Q: An arginine near the end of the target chain sits beside a spread of aromatic side chains. The target is a lipocalin from the tick Rhipicephalus: MAGMFRITVLALIFTAARKFCNAAEVEAQETSKPNVFKEFWTNYTKVWTIWTTDDYYDCQWEAPANVSESGLQIATHFLYYNISYTWHRYWIFDKNNTLTSVEEPIGVYKRHLVYQNTSCAVLKVELWWFVNASGNNEEEPNDKDERTTTKPDEDGFESRCVASDREGKCLCNSRPHYKVLANDSATEDDLTDCIYAYNETRGRLFKSVKVYKPECKNTQRKYQLVRSH

The binder is a nanobody, numbered sequentially along its chain: QVQLVESGGGLVQAGGSLRLSCAASGSGYRIIFMGWYRQAPGKQRELVAVIDLDGDPVYADSVEGRSTISSDNAKNTVYLQLSSLKPEDTAVYYCNAVAGHRRHHMGLYAYWGQGTQVTVSS

Backbone model:
């Protein structure tokens, strides 16, 4: 009886072991074909976010710069009160047709192309953020109580964690979000197939917000805040 | 949700100085921008200063040259030093933070403090 109890307890401990950055990574596939985002950003020189499950800025648009074999810089523009924000972020054409940001203090962003045509596209977007490898998802000091400040609609999403280059930290994925992007010349009628793909991919569990309005193309703000990473 | 607590407001004479503080608290979010807006009676809320916690500040023209915004990222606290105060600086000063949720990538939200009164007497 005692021996079986010890084995059972040890087995339960091992099977219930904390995540310690030991999730198996999907094996990357090397290919001679260019990353799909290299062609995408060559063809789309100014894109608007029209719909998103990941709420916020009105009038969000992006433009590529310095497209190379290994990556590109993207300028992301949006409005907040009296400020026009511009974020410059470098992105890597990563394995498995992933667009991966360079590392930032919070973690890395990942983008996946779900659907595209000549006028629009649907992206799946993720944040992989740094978590202490102690296994209880100990947060940075400023993350003391997630459930009291901005508790999202929970549907049981469970993060997957992998090793990071930072000592004592894992990278753990966020719940994915989705966007409809449209090139600058697209009309509302041009978006039909992308909106269909977006709604099929996001399902009913995610909220959806339209963040583009016609006035976005003529809106300017006096003050600018530029962030480069 | 991010909670913002302002302090340091009050009555000051023209030509004087004030230091405003805004402490942010809450979990599950990373604060990206913090700043100050102000609203005088009968006017719209206007920018005073904003800082990217990883980068550069932005100042409204009305306070450039006589204000400094700074951050203590270990405390999630932002400070606004105003000098050479004028009666037209009289307003309620609101702390603002723009933050993103770490686990759900819900994008960026704006949060506001309750405001602190600054009154500049002639």
């Amino acid at each position: 009886m005692a021996g079986m109890f010890r084995i059972t307890v040890l087995a339960l401990i091992f099977t219930a072991a904390r995540k310690f950055c030991n999730a198996a990574e999907v094996e990357a596939q090397e290919t001679s074909k260019p990353n799909v985002f290299k062609e995408f950003w060559t063809n789309y020189t100014k894109v608007w976010t029209i719909w998103t499950t990941d709420d916020y800025y009105d009038c969000q648009w992006e433009a590529p710069a310095n497209v190379s074999e290994s990556g590109l810089q993207i300028a992301t523009h949006f409005l907040y009160y009296n400020i026009s924000y511009t974020w410059h972020r470098y992105w890597i054409f990563d394995k498995n047709n992933t667009l991966t940001s360079v590392e930032e203090p919070i973690g890395v962003y990942k983008r996946h192309l779900v659907y595209q045509n000549t006028s629009c596209a649907v992206l799946k977007v993720e944040l992989w953020w740094f978590v202490n490898a102690s296994g209880n998802n100990e947060e940075e000091p400023n993350d003391k109580d997630e459930r009291t400040t901005t508790k999202p609609d929970e549907d049981g999403f469970e993060s997957r964690c992998v090793a990071s280059d930072r000592e004592g930290k894992c990278l753990c994925n966020s719940r994915p979000h989705y966007k409809v992007l449209a090139n600058d010349s697209a009309t509302e009628d041009d978006l039909t197939d992308c909106i269909y793909a977006y709604n099929e991919t996001r399902g009913r569990l995610f909220k959806s917000v339209k963040v583009y309005k016609p006035e976005c193309k003529n809106t300017q703000r006096k003050y600018q805040l530029v962030r480069s990473h | 949700q991010v909670q913002l607590v302002e302090s340091g407001g009050g009555l000051v004479q023209a030509g004087g100085s004030l230091r405003l503080s805004c402490a942010a608290s809450g979990s599950g979010y990373r604060i990206i921008f913090m700043g100050w807006y102000r609203q005088a009676p009968g006017k719209q809320r206007e920018l005073v200063a904003v800082i990217d916690l990883d980068g550069d500040p932005v100042y409204a023209d009305s306070v450039e040259g006589r204000s400094t915004i700074s951050s203590d990222n270990a405390k999630n606290t932002v400070y606004l030093q105003l000098s050479s105060l004028k009666p037209e600086d009289t307003a309620v000063y609101y702390c603002n933070a723009v933050a993103g949720h770490r686990r759900h990538h819900m994008g960026l939200y704006a949060y506001w403090g309750q405001g602190t009164q600054v009154t500049v007497s002639s």

Where does it sit?

A: Structures and outcomes here are all predictions, with no binding measured. CDR2 meets that arginine, target Arg227, while the framework and CDR3 cover nearby tyrosines. Every swap is in the binder and is made on the incumbent, the best design so far.

Q: Binder Val58 packs on target Tyr223 and Leu225, and binder Tyr109 grazes target Asp55. How's predicted binding affected by Val58His/Tyr109Asn?

A: Very negatively. No reliable pose emerges, so contacts can't explain it, though histidine may be too polar for valine's hydrophobic seat.

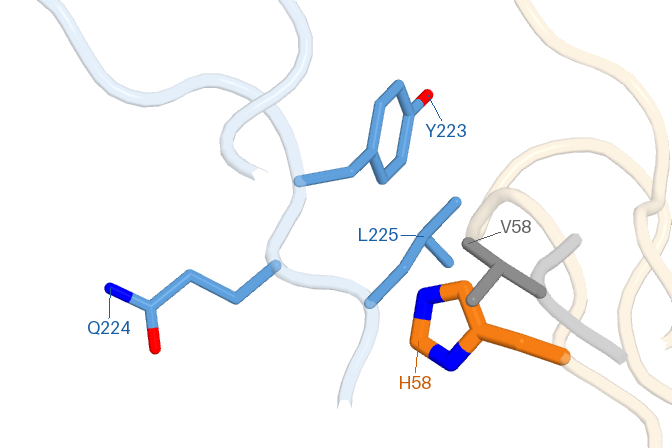
Val58His near target Tyr223 and Leu225, with the old side chain gray, the new orange and target residues blue. The close-ups each come from a single predicted structure, whose polar contacts are dashed; the text goes by what most predictions agree on, which may be fewer bonds.

Q: In CDR3, Gly107 skims target Asp54, and Leu108 rests on target Tyr57 and Trp87. How does Gly107Tyr/Leu108Ile compare with the incumbent?

A: It's predicted to bind more weakly. Tyrosine packs on target Asp54 and isoleucine adds target Phe78, so the contacts don't explain the loss.

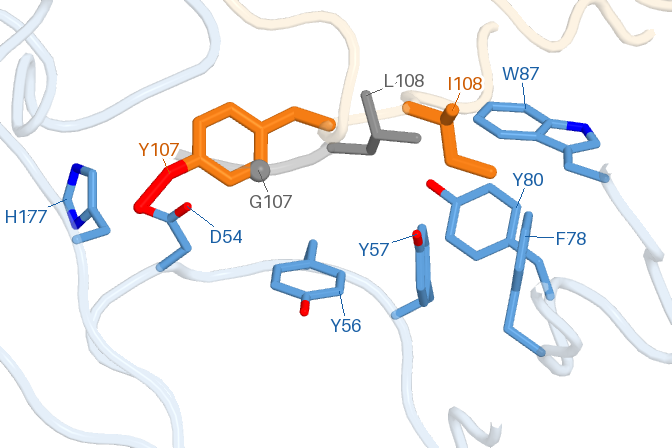
Gly107Tyr/Leu108Ile near target Asp54, Tyr57, Phe78 and Trp87.

Q: Binder Asp54 forms a salt bridge with target Arg227. Would Asp54Ile/Leu108Met, changing that same leucine, improve our hit?

A: No, a predicted setback. Isoleucine finds no lasting contact, and methionine trades target Tyr57 for Phe78. The lost charge pair may contribute.

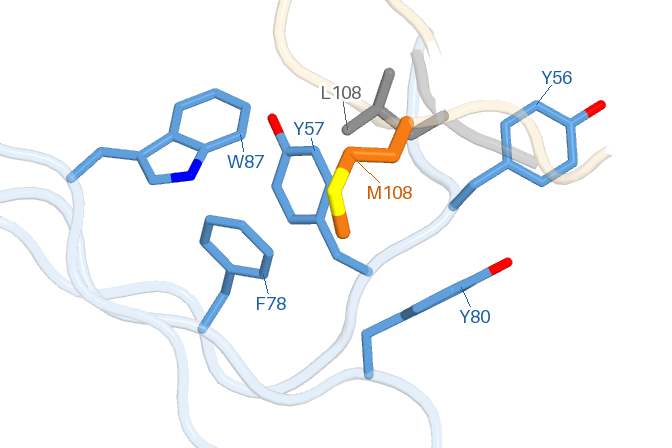
Leu108Met near target Tyr57, Phe78 and Trp87.

Q: Binder Ser27 touches target Lys144, and binder Met106 brushes target Asp54 through Tyr56. What does Ser27Tyr/Met106Arg do to binding?

A: It's expected to weaken it. The pose is too uncertain to suggest why.

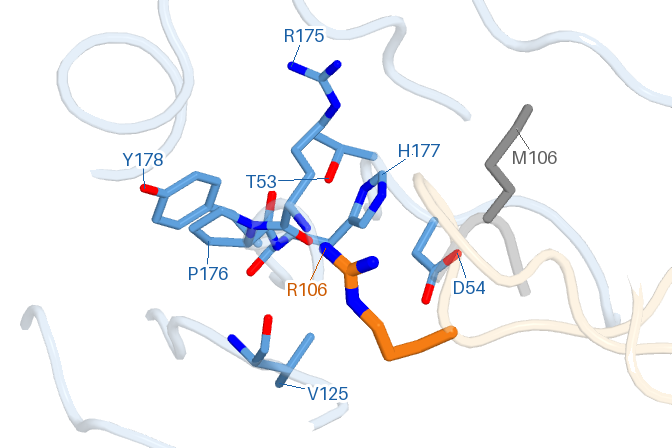
Met106Arg near target Asp54, Val125 and Arg175, with the variant laid onto the earlier pose.

Q: Binder Arg103 lies on target Trp129. Describe how Arg103Gly/Met106Ala, which also changes that methionine, compares.

A: It's predicted to bind more tightly and becomes the incumbent. The pose shifts, glycine has no steady partner, and alanine packs on target Glu126. Smaller side chains may let CDR3 settle closer.

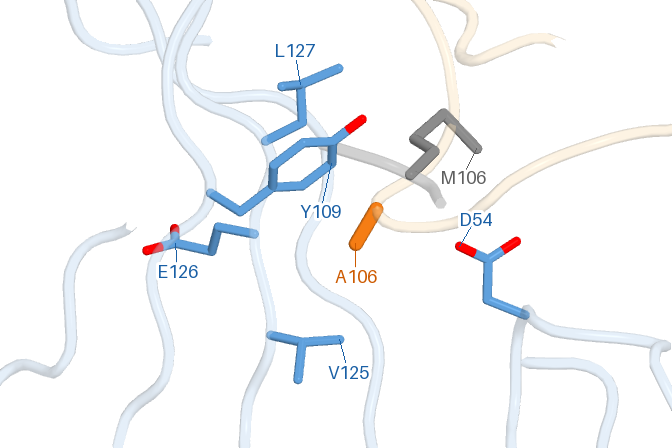
Met106Ala near target Val125 and Glu126, with the old binder laid onto the new pose.

Q: In CDR2, Asp52 pairs with target Arg227, while Leu53 has no regular contact. Would Asp52Ser/Leu53Asp be an improvement?

A: Yes, a large predicted one, and both swaps carry forward. Serine packs on the arginine, the salt bridge moves to binder Asp53, and binder Asp54 hydrogen-bonds to the backbone of target Ser228. The loop may fit better this way, though neither swap can be credited alone.

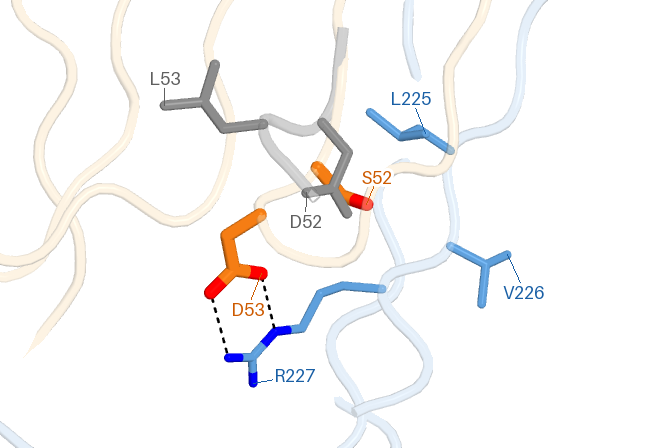
Asp52Ser/Leu53Asp near target Leu225, Val226 and Arg227.

Q: In CDR1, Tyr29 grazes target Ile106 and Trp129, and Ile32 leans on target Arg227. How's binding affected by Tyr29Leu/Ile32Asp?

A: It's predicted to fall sharply. Leucine loses touch, while aspartate gains target Trp87 and a salt bridge to Arg227. Burying a charge against the tryptophan may cost more than the bridge returns.

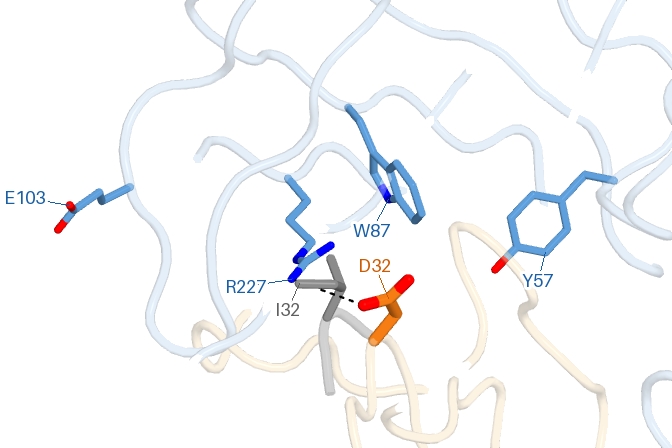
Ile32Asp near target Trp87, Glu103 and Arg227.

Q: Binder Arg102 contacts target Trp129 and Glu139, and binder Gly103 now makes backbone hydrogen bonds with target Ser174 and Arg175. How does Arg102Lys/Gly103Phe compare?

A: Its modelled binding is weaker. Lysine keeps only the tryptophan, and phenylalanine exchanges those bonds for packing on target Glu146. That close backbone approach probably suits glycine.

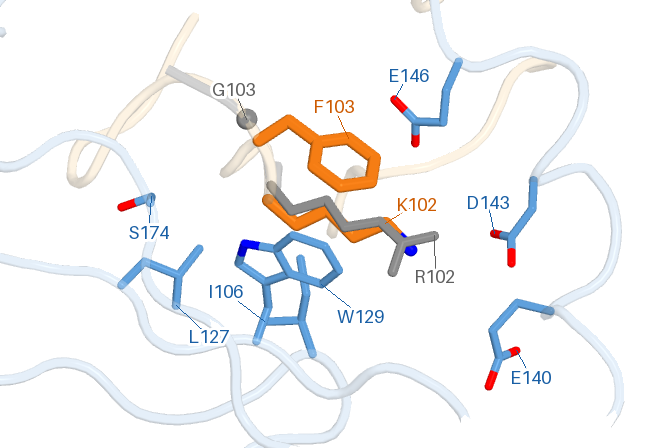
Arg102Lys/Gly103Phe near target Trp129, Glu146 and Ser174.

Q: Binder Ser52 sits against target Arg227, and binder Gly107 bonds through its backbone to target Asp54. Would Ser52Tyr/Gly107Asn improve things?

A: No, a major predicted setback. Tyrosine reaches target Trp87, but the pose shifts, asparagine loses glycine's bond, and binder Ile32 leaves the arginine. Both positions may be short of room.

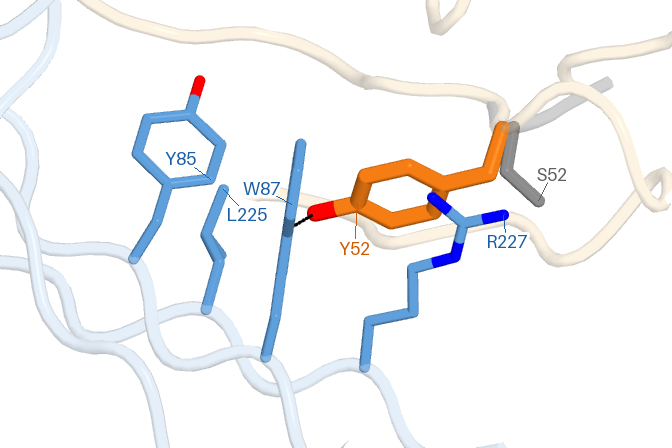
Ser52Tyr near target Trp87 and Arg227, with the old binder laid onto the new pose.

Q: Binder His105 hydrogen-bonds to target Asp54, and binder Gly103 holds target Ser174 and Arg175. What's the effect of Gly103Met/His105Phe?

A: Negative, by prediction. Methionine has no stable contact, and phenylalanine's ring can't replace histidine's hydrogen bond. Losing these polar anchors likely loosens CDR3.

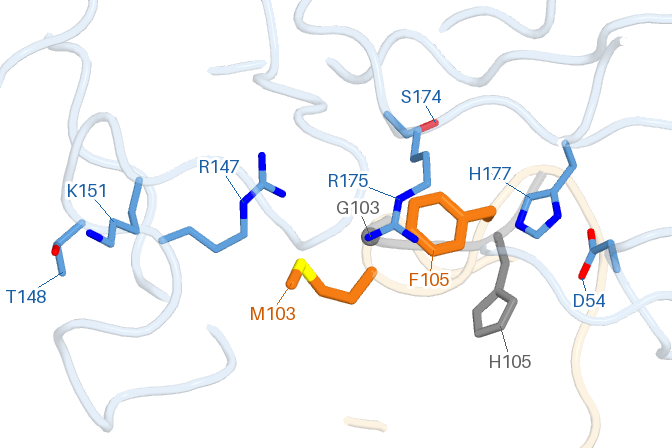
Gly103Met/His105Phe near target Asp54, Ser174 and Arg175.

Q: Binder Ile32 rests on target Arg227, and binder Val58 on target Tyr223 and Leu225. Describe how Ile32Leu/Val58Pro binds.

A: Far more weakly than the incumbent, as modelled. Leucine moves from the arginine to target Trp87, and proline loses Tyr223. Shape seems to matter as well as hydrophobicity.

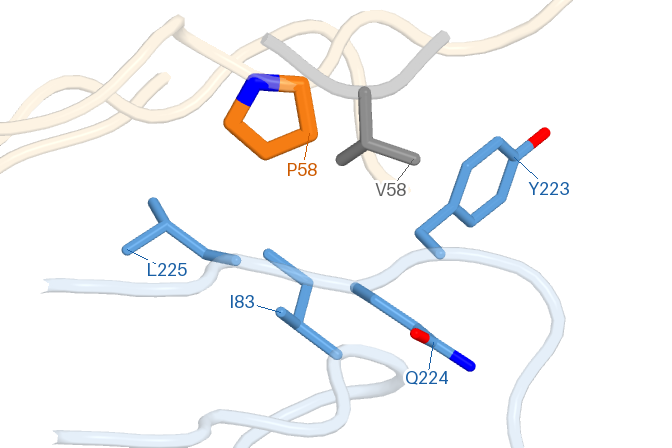
Val58Pro near target Ile83, Tyr223 and Leu225.

Q: Binder Pro57 just reaches target Leu225, and binder Ser52 touches target Arg227. Would Ser52Gln/Pro57Phe be a step forward?

A: No, a predicted step back. Phenylalanine gains a backbone bond with target Val226 and packs on Ser228, but glutamine, binder Ile32 and binder Phe33 all lose the arginine. Position 52 again seems to favor something small.

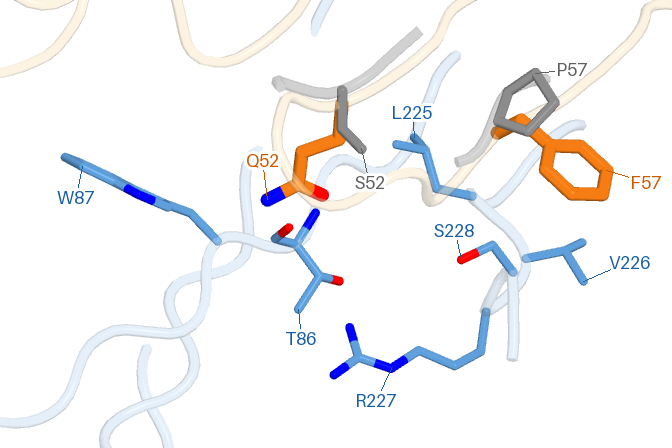
Ser52Gln/Pro57Phe near target Val226, Arg227 and Ser228.

Q: Binder Val98 skims target Tyr57 and Phe78, and binder Tyr109 also grazes Tyr57. How's binding affected by Val98Leu/Tyr109His?

A: Positively, by prediction, giving a new incumbent. Leucine packs among target Tyr57, Phe78, Tyr80 and Tyr85, probably filling that aromatic hollow better. Histidine hydrogen-bonds to target Asp55, and binder Arg30 gains a salt bridge with target Glu103. Either swap could be responsible.

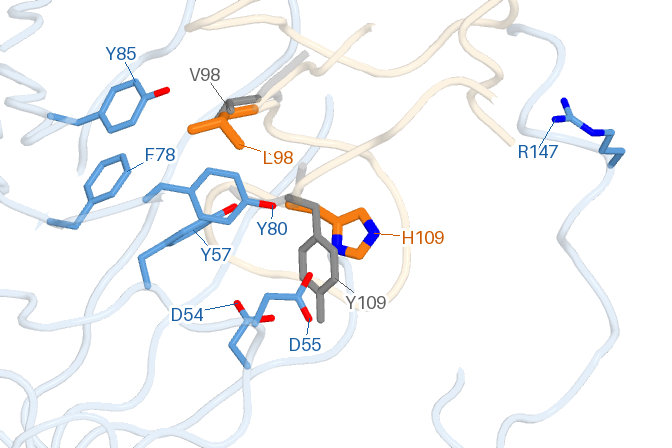
Val98Leu/Tyr109His near target Asp55, Tyr57, Phe78, Tyr80 and Tyr85.

Q: Binder Ile32 now spans target Trp87 and Arg227, and binder His109 holds target Asp55. How does Ile32Gln/His109Asn compare?

A: It's expected to bind less tightly. Glutamine hydrogen-bonds to the arginine but leaves the tryptophan, and asparagine scarcely reaches the aspartate. One new polar bond apparently can't cover those losses.

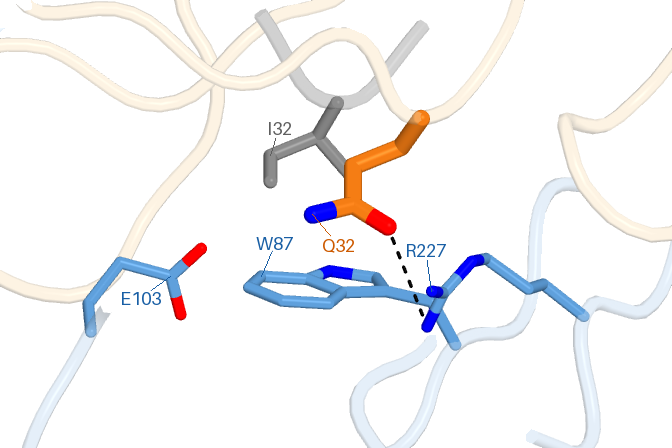
Ile32Gln near target Trp87, Glu103 and Arg227.

Q: Binder Val50 lies on target Ile83 and Leu225. Would Ile32Trp/Val50Glu, changing that isoleucine too, improve our hit?

A: No, a predicted setback. Tryptophan adds target Glu104 and glutamate hydrogen-bonds to target Tyr85, but binder Arg30 loses its salt bridge. The ring may displace it, and glutamate may suit its hydrophobic neighbors poorly.

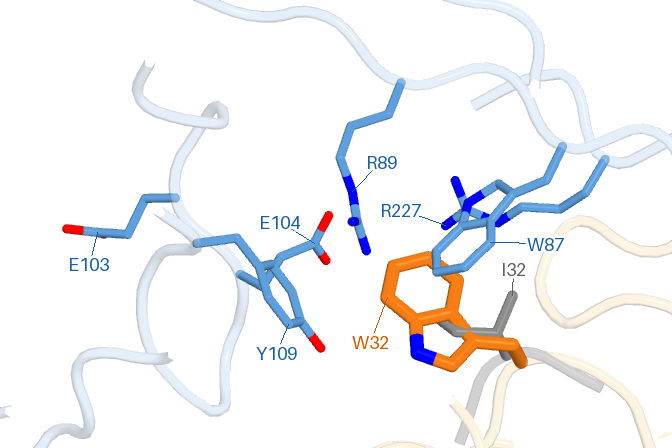
Ile32Trp near target Trp87, Glu103, Glu104 and Arg227.

Q: Binder Gly26 has no steady partner, and binder Pro57 brushes target Leu225. What does Gly26Tyr/Pro57Val do?

A: It lowers predicted binding. Tyrosine engages the target loop from Glu140 to Asn142, and valine still only brushes the leucine. Binder Arg30 again loses target Glu103, perhaps because CDR1 is pulled aside.

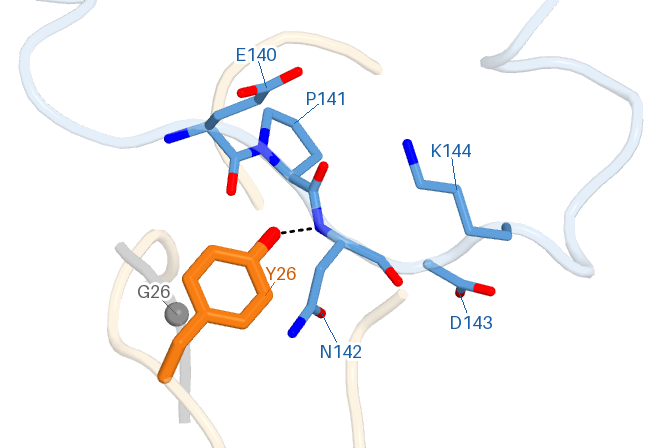
Gly26Tyr near target Glu140, Pro141 and Asn142.

Q: Binder Ile51 grazes target Leu225, and binder Asp53 pairs with target Arg227, close to target Glu103. Describe how Ile51Thr/Asp53Phe binds.

A: About like the incumbent, by prediction, so the incumbent stays. Threonine still grazes the leucine, and phenylalanine hardly meets the arginine. Relief from the glutamate's repulsion may offset the lost salt bridge.

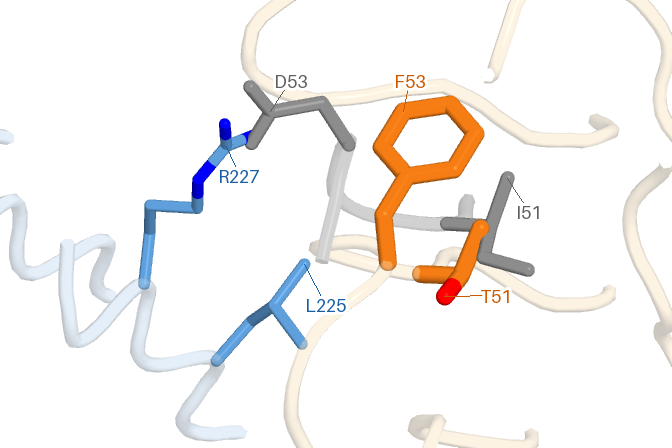
Ile51Thr/Asp53Phe near target Leu225 and Arg227.

Q: Which design is best overall?

A: The one carrying Asp52Ser/Leu53Asp/Val98Leu/Arg103Gly/Met106Ala/Tyr109His, predicted to bind far better than the start, with a confidently modelled interface: QVQLVESGGGLVQAGGSLRLSCAASGSGYRIIFMGWYRQAPGKQRELVAVISDDGDPVYADSVEGRSTISSDNAKNTVYLQLSSLKPEDTAVYYCNALAGHRGHHAGLHAYWGQGTQVTVSS

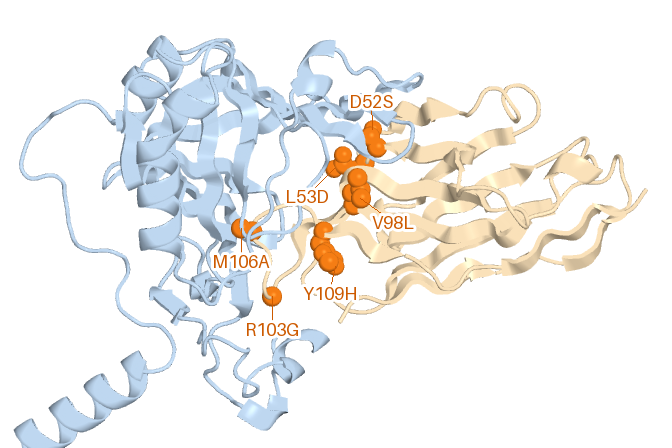
The final complex, with the target pale blue, the binder pale orange and side chains changed from the start as orange spheres.

Q: What does this target want from a binder?

A: Since the swaps come in pairs, single preferences are inferences. Around target Arg227, the predictions favor binder Ile32, a small Ser52 and Asp54, with Arg30 reaching target Glu103 nearby. Binder Asp53 supplies a salt bridge but appears replaceable.

They favor hydrophobic packing from binder Val50 and Val58 on the patch of target Ile83, Tyr223 and Leu225, and from binder Leu98 and Leu108 in the aromatic cluster around target Tyr57 and Phe78. Elsewhere in CDR3, they favor small residues at 103, 106 and 107, whose backbones bond to the target, and histidines at 105 and 109 facing target Asp54 and Asp55.

They disfavor bulk at those small positions, polar groups in the hydrophobic seats, and new contacts bought at the expense of the packing around target Arg227.